Side-chain edits in a minibinder against a MarR family regulator

The target was a MarR family winged helix-turn-helix transcriptional regulator from Pseudomaricurvus.

Target sequence: MTFALNQSYTYWISRLANLLQESFNRELQTLDVTWPQWMVVNTVSRGVADTPAEVARQLGVDRSAVTRLLDRLEKKGLLQRQHSQQDRRSVTLSMTPGGALMVEHMDEAAERHQRDILATLPESEQQMLKLQLSRLLRELGVESRDTWKSWRSAR

Starting binder: MTDEEVLREYRAELVRRFRGKLTPEELVRIAKAMSEAYDEAEGDAEKLRRALERLLRRVERLVRRR

The two are predicted to dock like this:
């Protein structure tokens, strides 16, 4: 009895994720952002999170990586960090006016990319795929109430 | 009319009129110009509207000339 690499769901999901991220990165390059930068921008622009700690929690990314992404995004003029007038240690995140313009273009790119990668699947199969992925994520302890519900309600 | 309402109006206009007609470099420059106009207006919505109108016309000329 043998267990070949192509029988491994871990291999399938990893390979698929890399290919999807690479293809979306190509779309995002026309807008001068990367996939991790897009995730941060999307999270802030949708009001899902407005502090670095919340961003890290929502995306499952460590705090130091979020800080580096925010440094890059602020340097690009897409986001800004503001200290509270009441508490200077409190930092909030907001979109710049130019960043808000870029978000609209990023939305178009994301919708187009998702439509293209799912085009061979009927809509019912697309929904089933999403449900099975969310079940696996929940079983593995990644799913939180705020993470998945926030994405659905942030329009 | 507030600054945010003015920004929303001109963002929508830029997207509607120039979708697919701007290079990545041009789009980044326009985005920066929009933020600069907002900062320079210092909360004066009429001043912001005038600056964004000038930006819109500049983008029009850029697209038309190629």

All structures here were computed rather than measured, so every effect on binding is a prediction.

The first mutant changed Ala12 to Trp and Arg19 to Gln, which was predicted to render the binder less potent than the starting design, the initial baseline. Ala12 had made no steady contact, whereas Arg19, in a loop, had formed a salt bridge with the target's Glu108. Neutral glutamine cannot form that bridge, but the mutant's pose was too uncertain to assign blame.

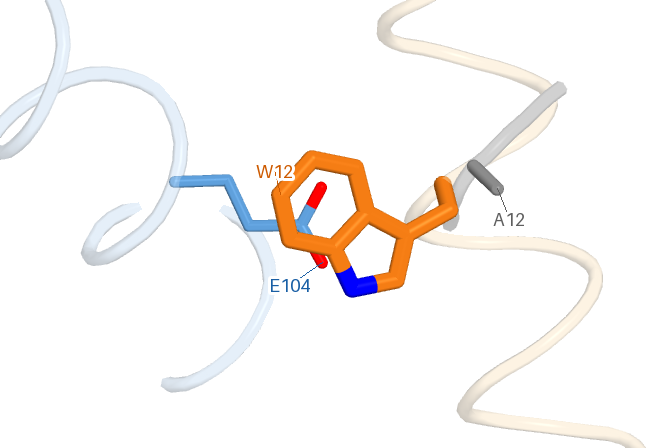
Ala12 to Trp overlaid on the earlier pose near Glu104, with the old side chain gray, the new one orange and target residues blue. The close-ups each come from a single predicted structure, whose polar contacts are dashed; only those that persist from model to model count as bonds in the text.

The mutant with Pro24 to Phe and Leu27 to Met seemed, by prediction, to bind far less strongly than the baseline. In the binder's second helix, Pro24 had rested on the target's Thr30, and Leu27 on its Met102 and His105. No reliable complex emerged, leaving the cause unresolved.

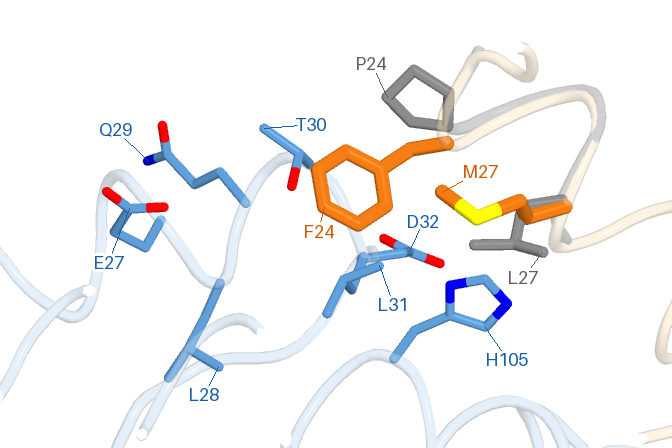
Pro24 to Phe and Leu27 to Met overlaid on the earlier pose, near target Thr30, Leu31 and His105.

When Val15 to Arg and Leu27 to Ile were modeled, the complex was stabilized. In the first helix, Val15 had merely leaned against the target's Glu104, while arginine paired with it in a salt bridge. Ile27 kept the target's His105 and ceded its Met102 to the binder's Val28. Charge pairing and a better nonpolar fit may both have contributed, and this mutant became the baseline.

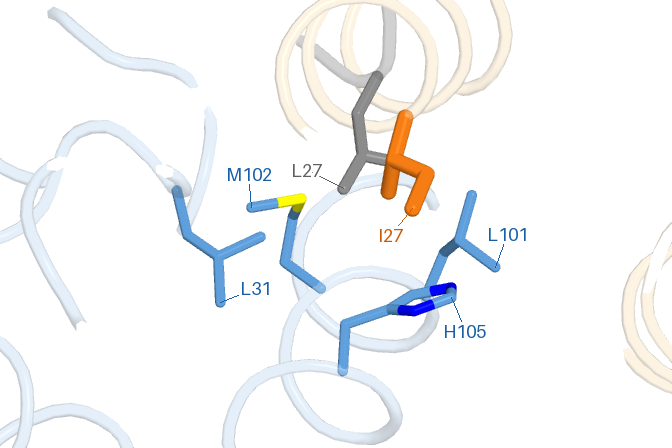
Leu27 to Ile beside target Leu31, Leu101, Met102 and His105.

Changing Ser35 to Asn and Tyr38 to Asp rendered the binder far more potent in the prediction. Ser35 had hydrogen-bonded to the backbone of the target's Gly98. Asparagine kept that bond and added bonds to the target's Gly77 backbone and Thr96, as suits an amide that both donates and accepts. Asp38 lay against the target's Pro97, as tyrosine had. The new bonds were the likelier explanation, though neither edit was tested alone, and both entered the baseline.

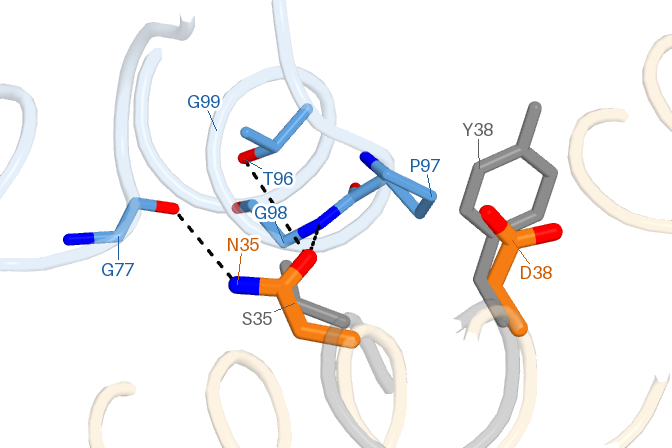
Ser35 to Asn and Tyr38 to Asp near target Gly77, Thr96, Pro97 and Gly98.

The mutant carrying Leu14 to Met and Asn35 to Gln appeared in the modeling to bind far less strongly than the baseline. Leu14 had covered the target's Leu101, and Asn35 had held the hydrogen-bond network. Glutamine's extra methylene may have misplaced the amide, but without a dependable pose this remained conjecture.

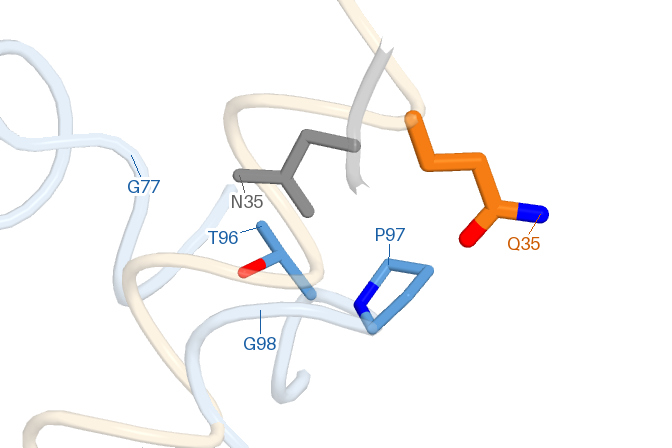
Asn35 to Gln overlaid on the earlier pose, near target Gly77, Thr96 and Gly98.

With Leu7 to Ser and Asp38 to Asn modeled, the stability of the complex was essentially unaffected. Ser7 only grazed the target's Pro97, which leucine had contacted fully, and Asn38 stayed against it. Unless the effects canceled, neither a large side chain at 7 nor a negative charge at 38 was essential. The baseline was retained.

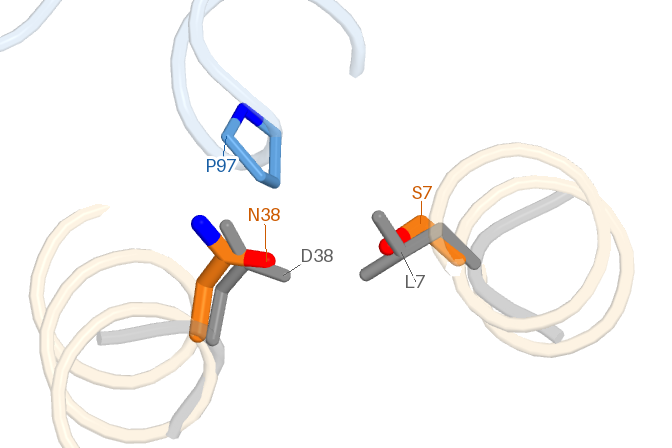
Leu7 to Ser and Asp38 to Asn around target Pro97.

The edits Arg11 to Glu and Val28 to Thr were predicted to make the binder far less potent. Arg11 had stretched across the target's Ala100 and Leu101 to a salt bridge with Glu104, while Val28 had met its Leu31 and Met102. The mutant could not be placed with confidence. Facing one carboxylate with another and putting a hydroxyl on a nonpolar patch were both plausible costs.

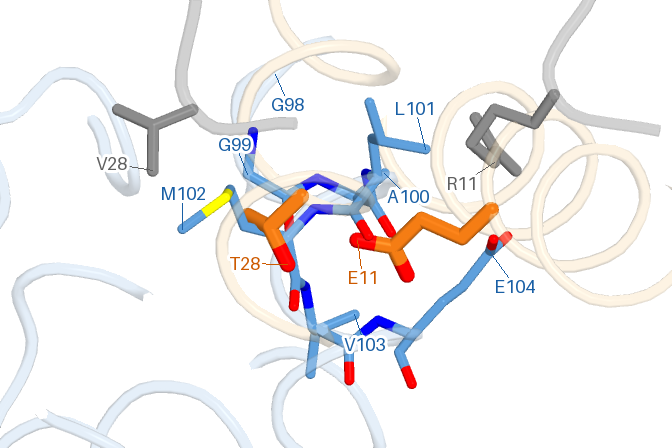
Arg11 to Glu and Val28 to Thr overlaid on the earlier pose, near target Ala100, Leu101, Met102 and Glu104.

The mutant with Asp3 to Ile and Pro24 to Gly seemed, as computed, to bind more strongly than the baseline. Position 3 made no lasting contact before or after. Gly24 only brushed the target's Thr30 and Leu31, but the binder's Glu25 gained a backbone-to-backbone hydrogen bond with Thr30, and Ile27 reached the target's Leu31 and Leu101. Removing the proline ring perhaps let the helix settle closer. Both edits joined the baseline.

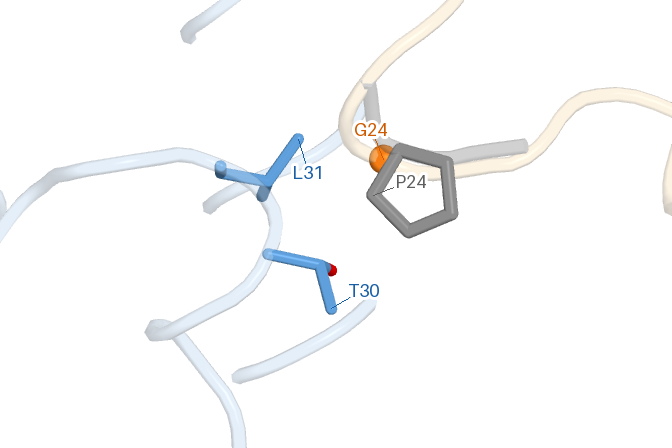
Pro24 to Gly beside target Thr30 and Leu31.

When Ile27 to Trp and Ala31 to Val were modeled, the complex was greatly destabilized. Trp27 traded the target's Leu31 for Met102, and Val31 added its Gly77 and Leu78 to alanine's partners, Gly98 and Met102. Although the binder's Arg19 regained its salt bridge, Glu25 lost its backbone bond and Val28 its nonpolar contacts. The added bulk probably displaced the helix.

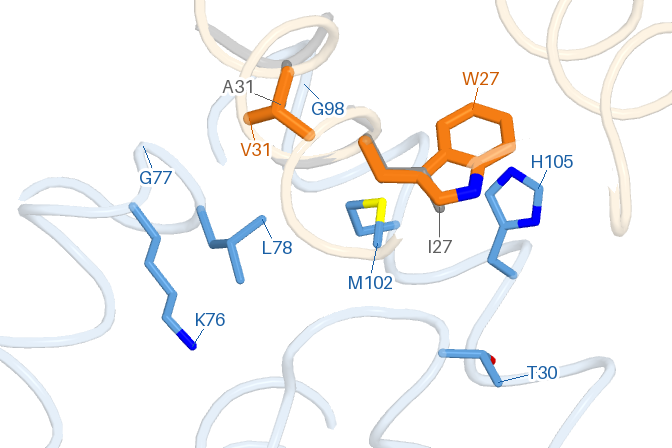
Ile27 to Trp and Ala31 to Val near target Leu78, Gly98, Met102 and His105, with the old binder overlaid on the new pose.

Changing Leu7 to Asn and Glu25 to Arg left the binder less potent by prediction. Asn7 still met the target's Pro97, but Arg25 scarcely reached Thr30 and lacked the backbone bond. The binder's Ile27 also left the target's Leu101, and Met34 left Pro97. A renewed salt bridge from Arg19 apparently did not compensate.

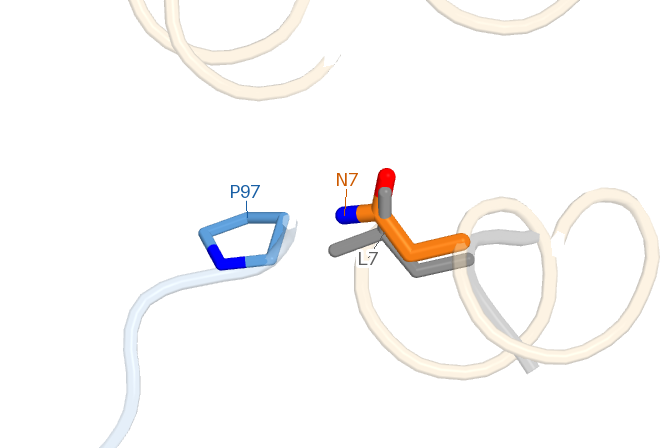
Leu7 to Asn beside target Pro97.

The mutant restoring Gly24 to Pro and Ile27 to Leu was expected to bind less strongly than the baseline. Pro24 returned to the target's Thr30, and Leu27 exchanged its Leu31 and Leu101 for Met102. The binder's Glu25 backbone bond and Val28 contacts disappeared, suggesting that glycine and isoleucine together seated this end of the helix better.

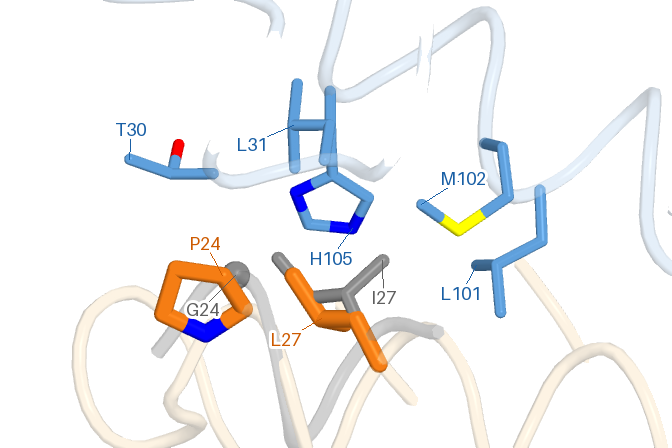
Gly24 to Pro and Ile27 to Leu near target Thr30, Leu31, Leu101, Met102 and His105.

Modeling Glu25 to Asn with Asn35 to Thr gave a much less stable complex. Asn25 lost the backbone bond to the target's Thr30. Thr35 touched the target's Pro97 and, like the original serine, bonded only to Gly98, presumably being too short to span Gly77 and Thr96. Polar anchors were thus eroded at two points along the helix.

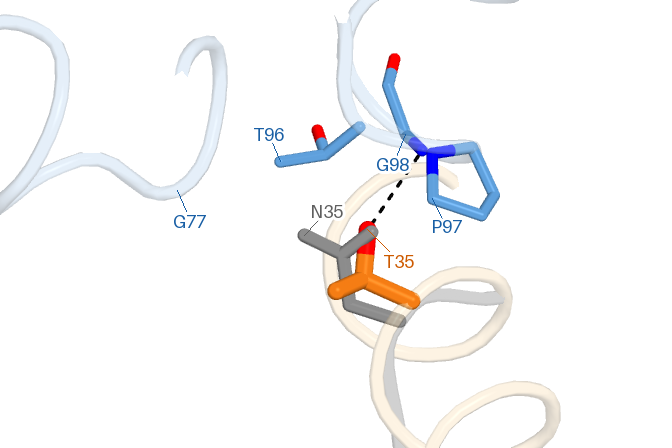
Asn35 to Thr near target Gly77, Thr96, Pro97 and Gly98.

The edits Leu7 to Tyr and Ile27 to Phe rendered the binder far less potent in the model. Tyr7 remained on the target's Pro97, but Phe27 kept only His105, giving up Leu31 and Leu101. The binder's Asn35 also lost its bond to Thr96. A flat ring seemed a poor substitute for the compact, branched isoleucine.

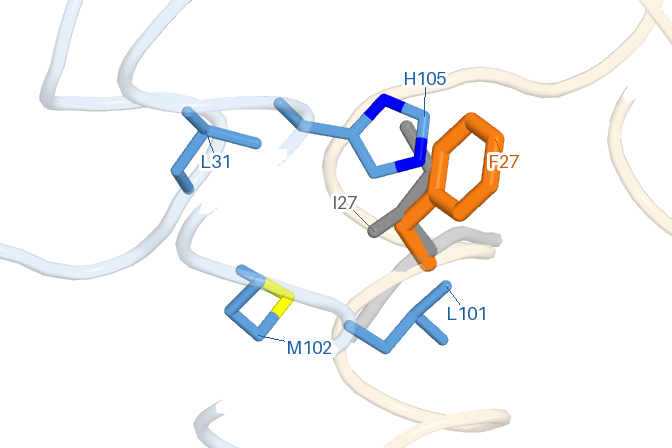
Ile27 to Phe beside target Leu31, Leu101, Met102 and His105.

The mutant with Arg15 to Ile and Glu25 to Lys appeared, by prediction, to bind less strongly than the baseline. Ile15 replaced the salt bridge to the target's Glu104 with packing against Leu101, Glu104 and His105. Lys25 paired with the target's Asp32, Arg19 with Glu108, and the backbone bond to Thr30 passed to Gly24. However, Ile27 and Val28 both left the target's Leu31, so the new charge pairs may have come at the expense of nonpolar fit.

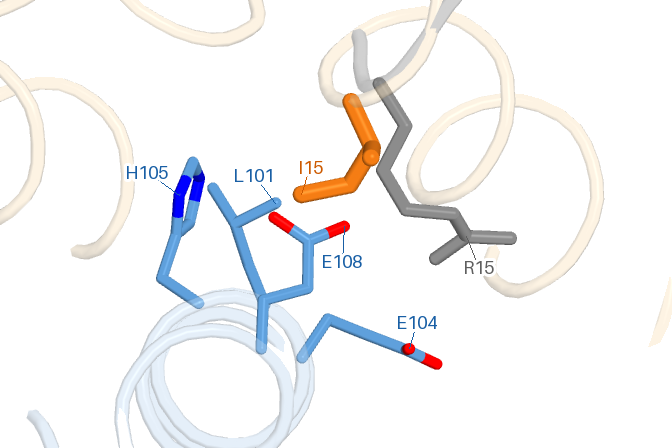
Arg15 to Ile near target Leu101, Glu104, His105 and Glu108, with the old binder overlaid on the new pose.

When Arg11 to Gln and Met34 to Tyr were modeled, the complex was severely destabilized. Glutamine could not reproduce Arg11's salt bridge to the target's Glu104, and a rigid ring replaced the flexible methionine that had lain across its Pro97 and Leu101. Either could have mattered, as no trustworthy pose was obtained.

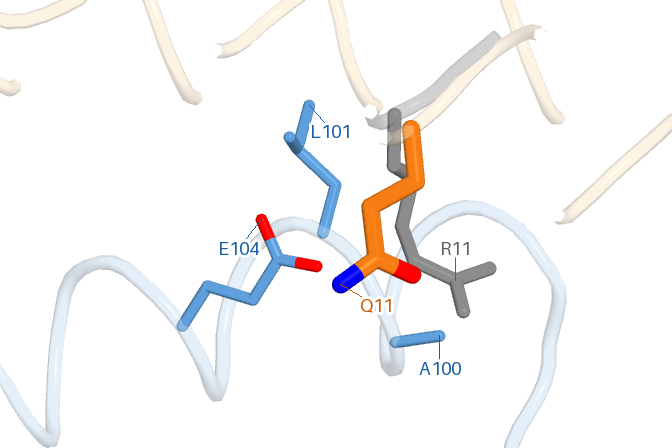
Arg11 to Gln overlaid on the earlier pose, near target Ala100, Leu101 and Glu104.

Combining Leu7 to Tyr with Ile27 to Tyr was predicted to lower the binder's potency. Tyr7 again met the target's Pro97, while Tyr27 contacted Met102 and His105 but neither leucine. The penalty was smaller than in the otherwise identical Phe27 mutant, perhaps because Asn35 kept its bond to the target's Thr96.

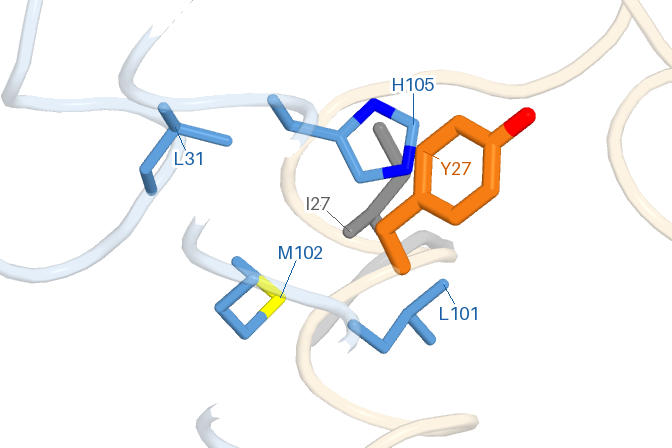
Ile27 to Tyr beside target Leu31, Leu101, Met102 and His105.

The mutant with Leu7 to Arg and Ala31 to Tyr seemed, as modeled, to bind far less strongly than the baseline. Arg7 stayed on the target's Pro97. Tyr31 gained the target's Leu78 and a hydrogen bond to its Lys76 backbone, but the binder's Leu14 and Ile27 lost Leu101, and Val28 lost Met102. As with valine, a larger residue at 31 probably wedged the surfaces apart.

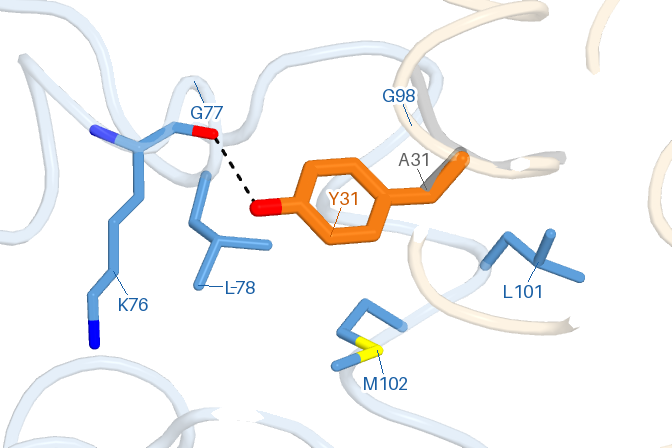
Ala31 to Tyr near target Lys76, Leu78, Gly98, Leu101 and Met102.

The best design overall carried Asp3 to Ile, Val15 to Arg, Pro24 to Gly, Leu27 to Ile, Ser35 to Asn and Tyr38 to Asp. It had a confidently modeled interface and was predicted to bind far more strongly than the starting binder.

Final binder: MTIEEVLREYRAELRRRFRGKLTGEEIVRIAKAMNEADDEAEGDAEKLRRALERLLRRVERLVRRR

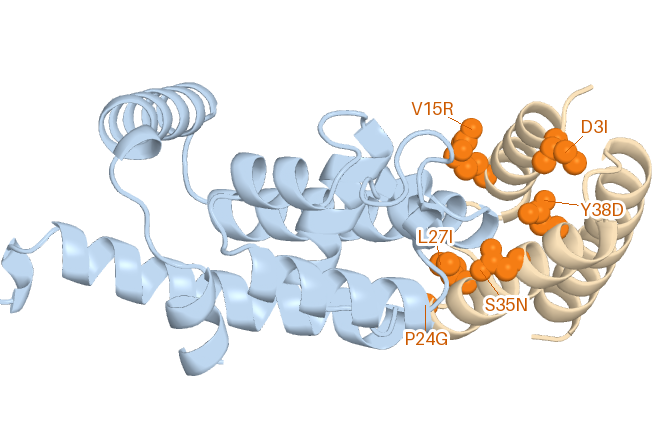
The final complex, with the target pale blue, the binder pale orange and side chains differing from the start as orange spheres.

Because edits came in pairs, the preferences at single positions were largely inferred. The predictions favored arginines at binder positions 11 and 15 facing the target's Glu104, and asparagine at 35 linking its Gly77, Thr96 and Gly98. Between these anchors, they favored aliphatic side chains, Leu14, Ile27, Val28, Ile30 and Met34, over the target's Leu31, Pro97, Leu101 and Met102. Small residues suited positions 24 and 31, with Gly24 and Glu25 accompanying a backbone bond to the target's Thr30, while positions 7 and 38 seemed more tolerant. The changes to avoid were aromatic rings at 27, added bulk at 31, a longer or shorter side chain at 35, and loss of the positive charge at 11.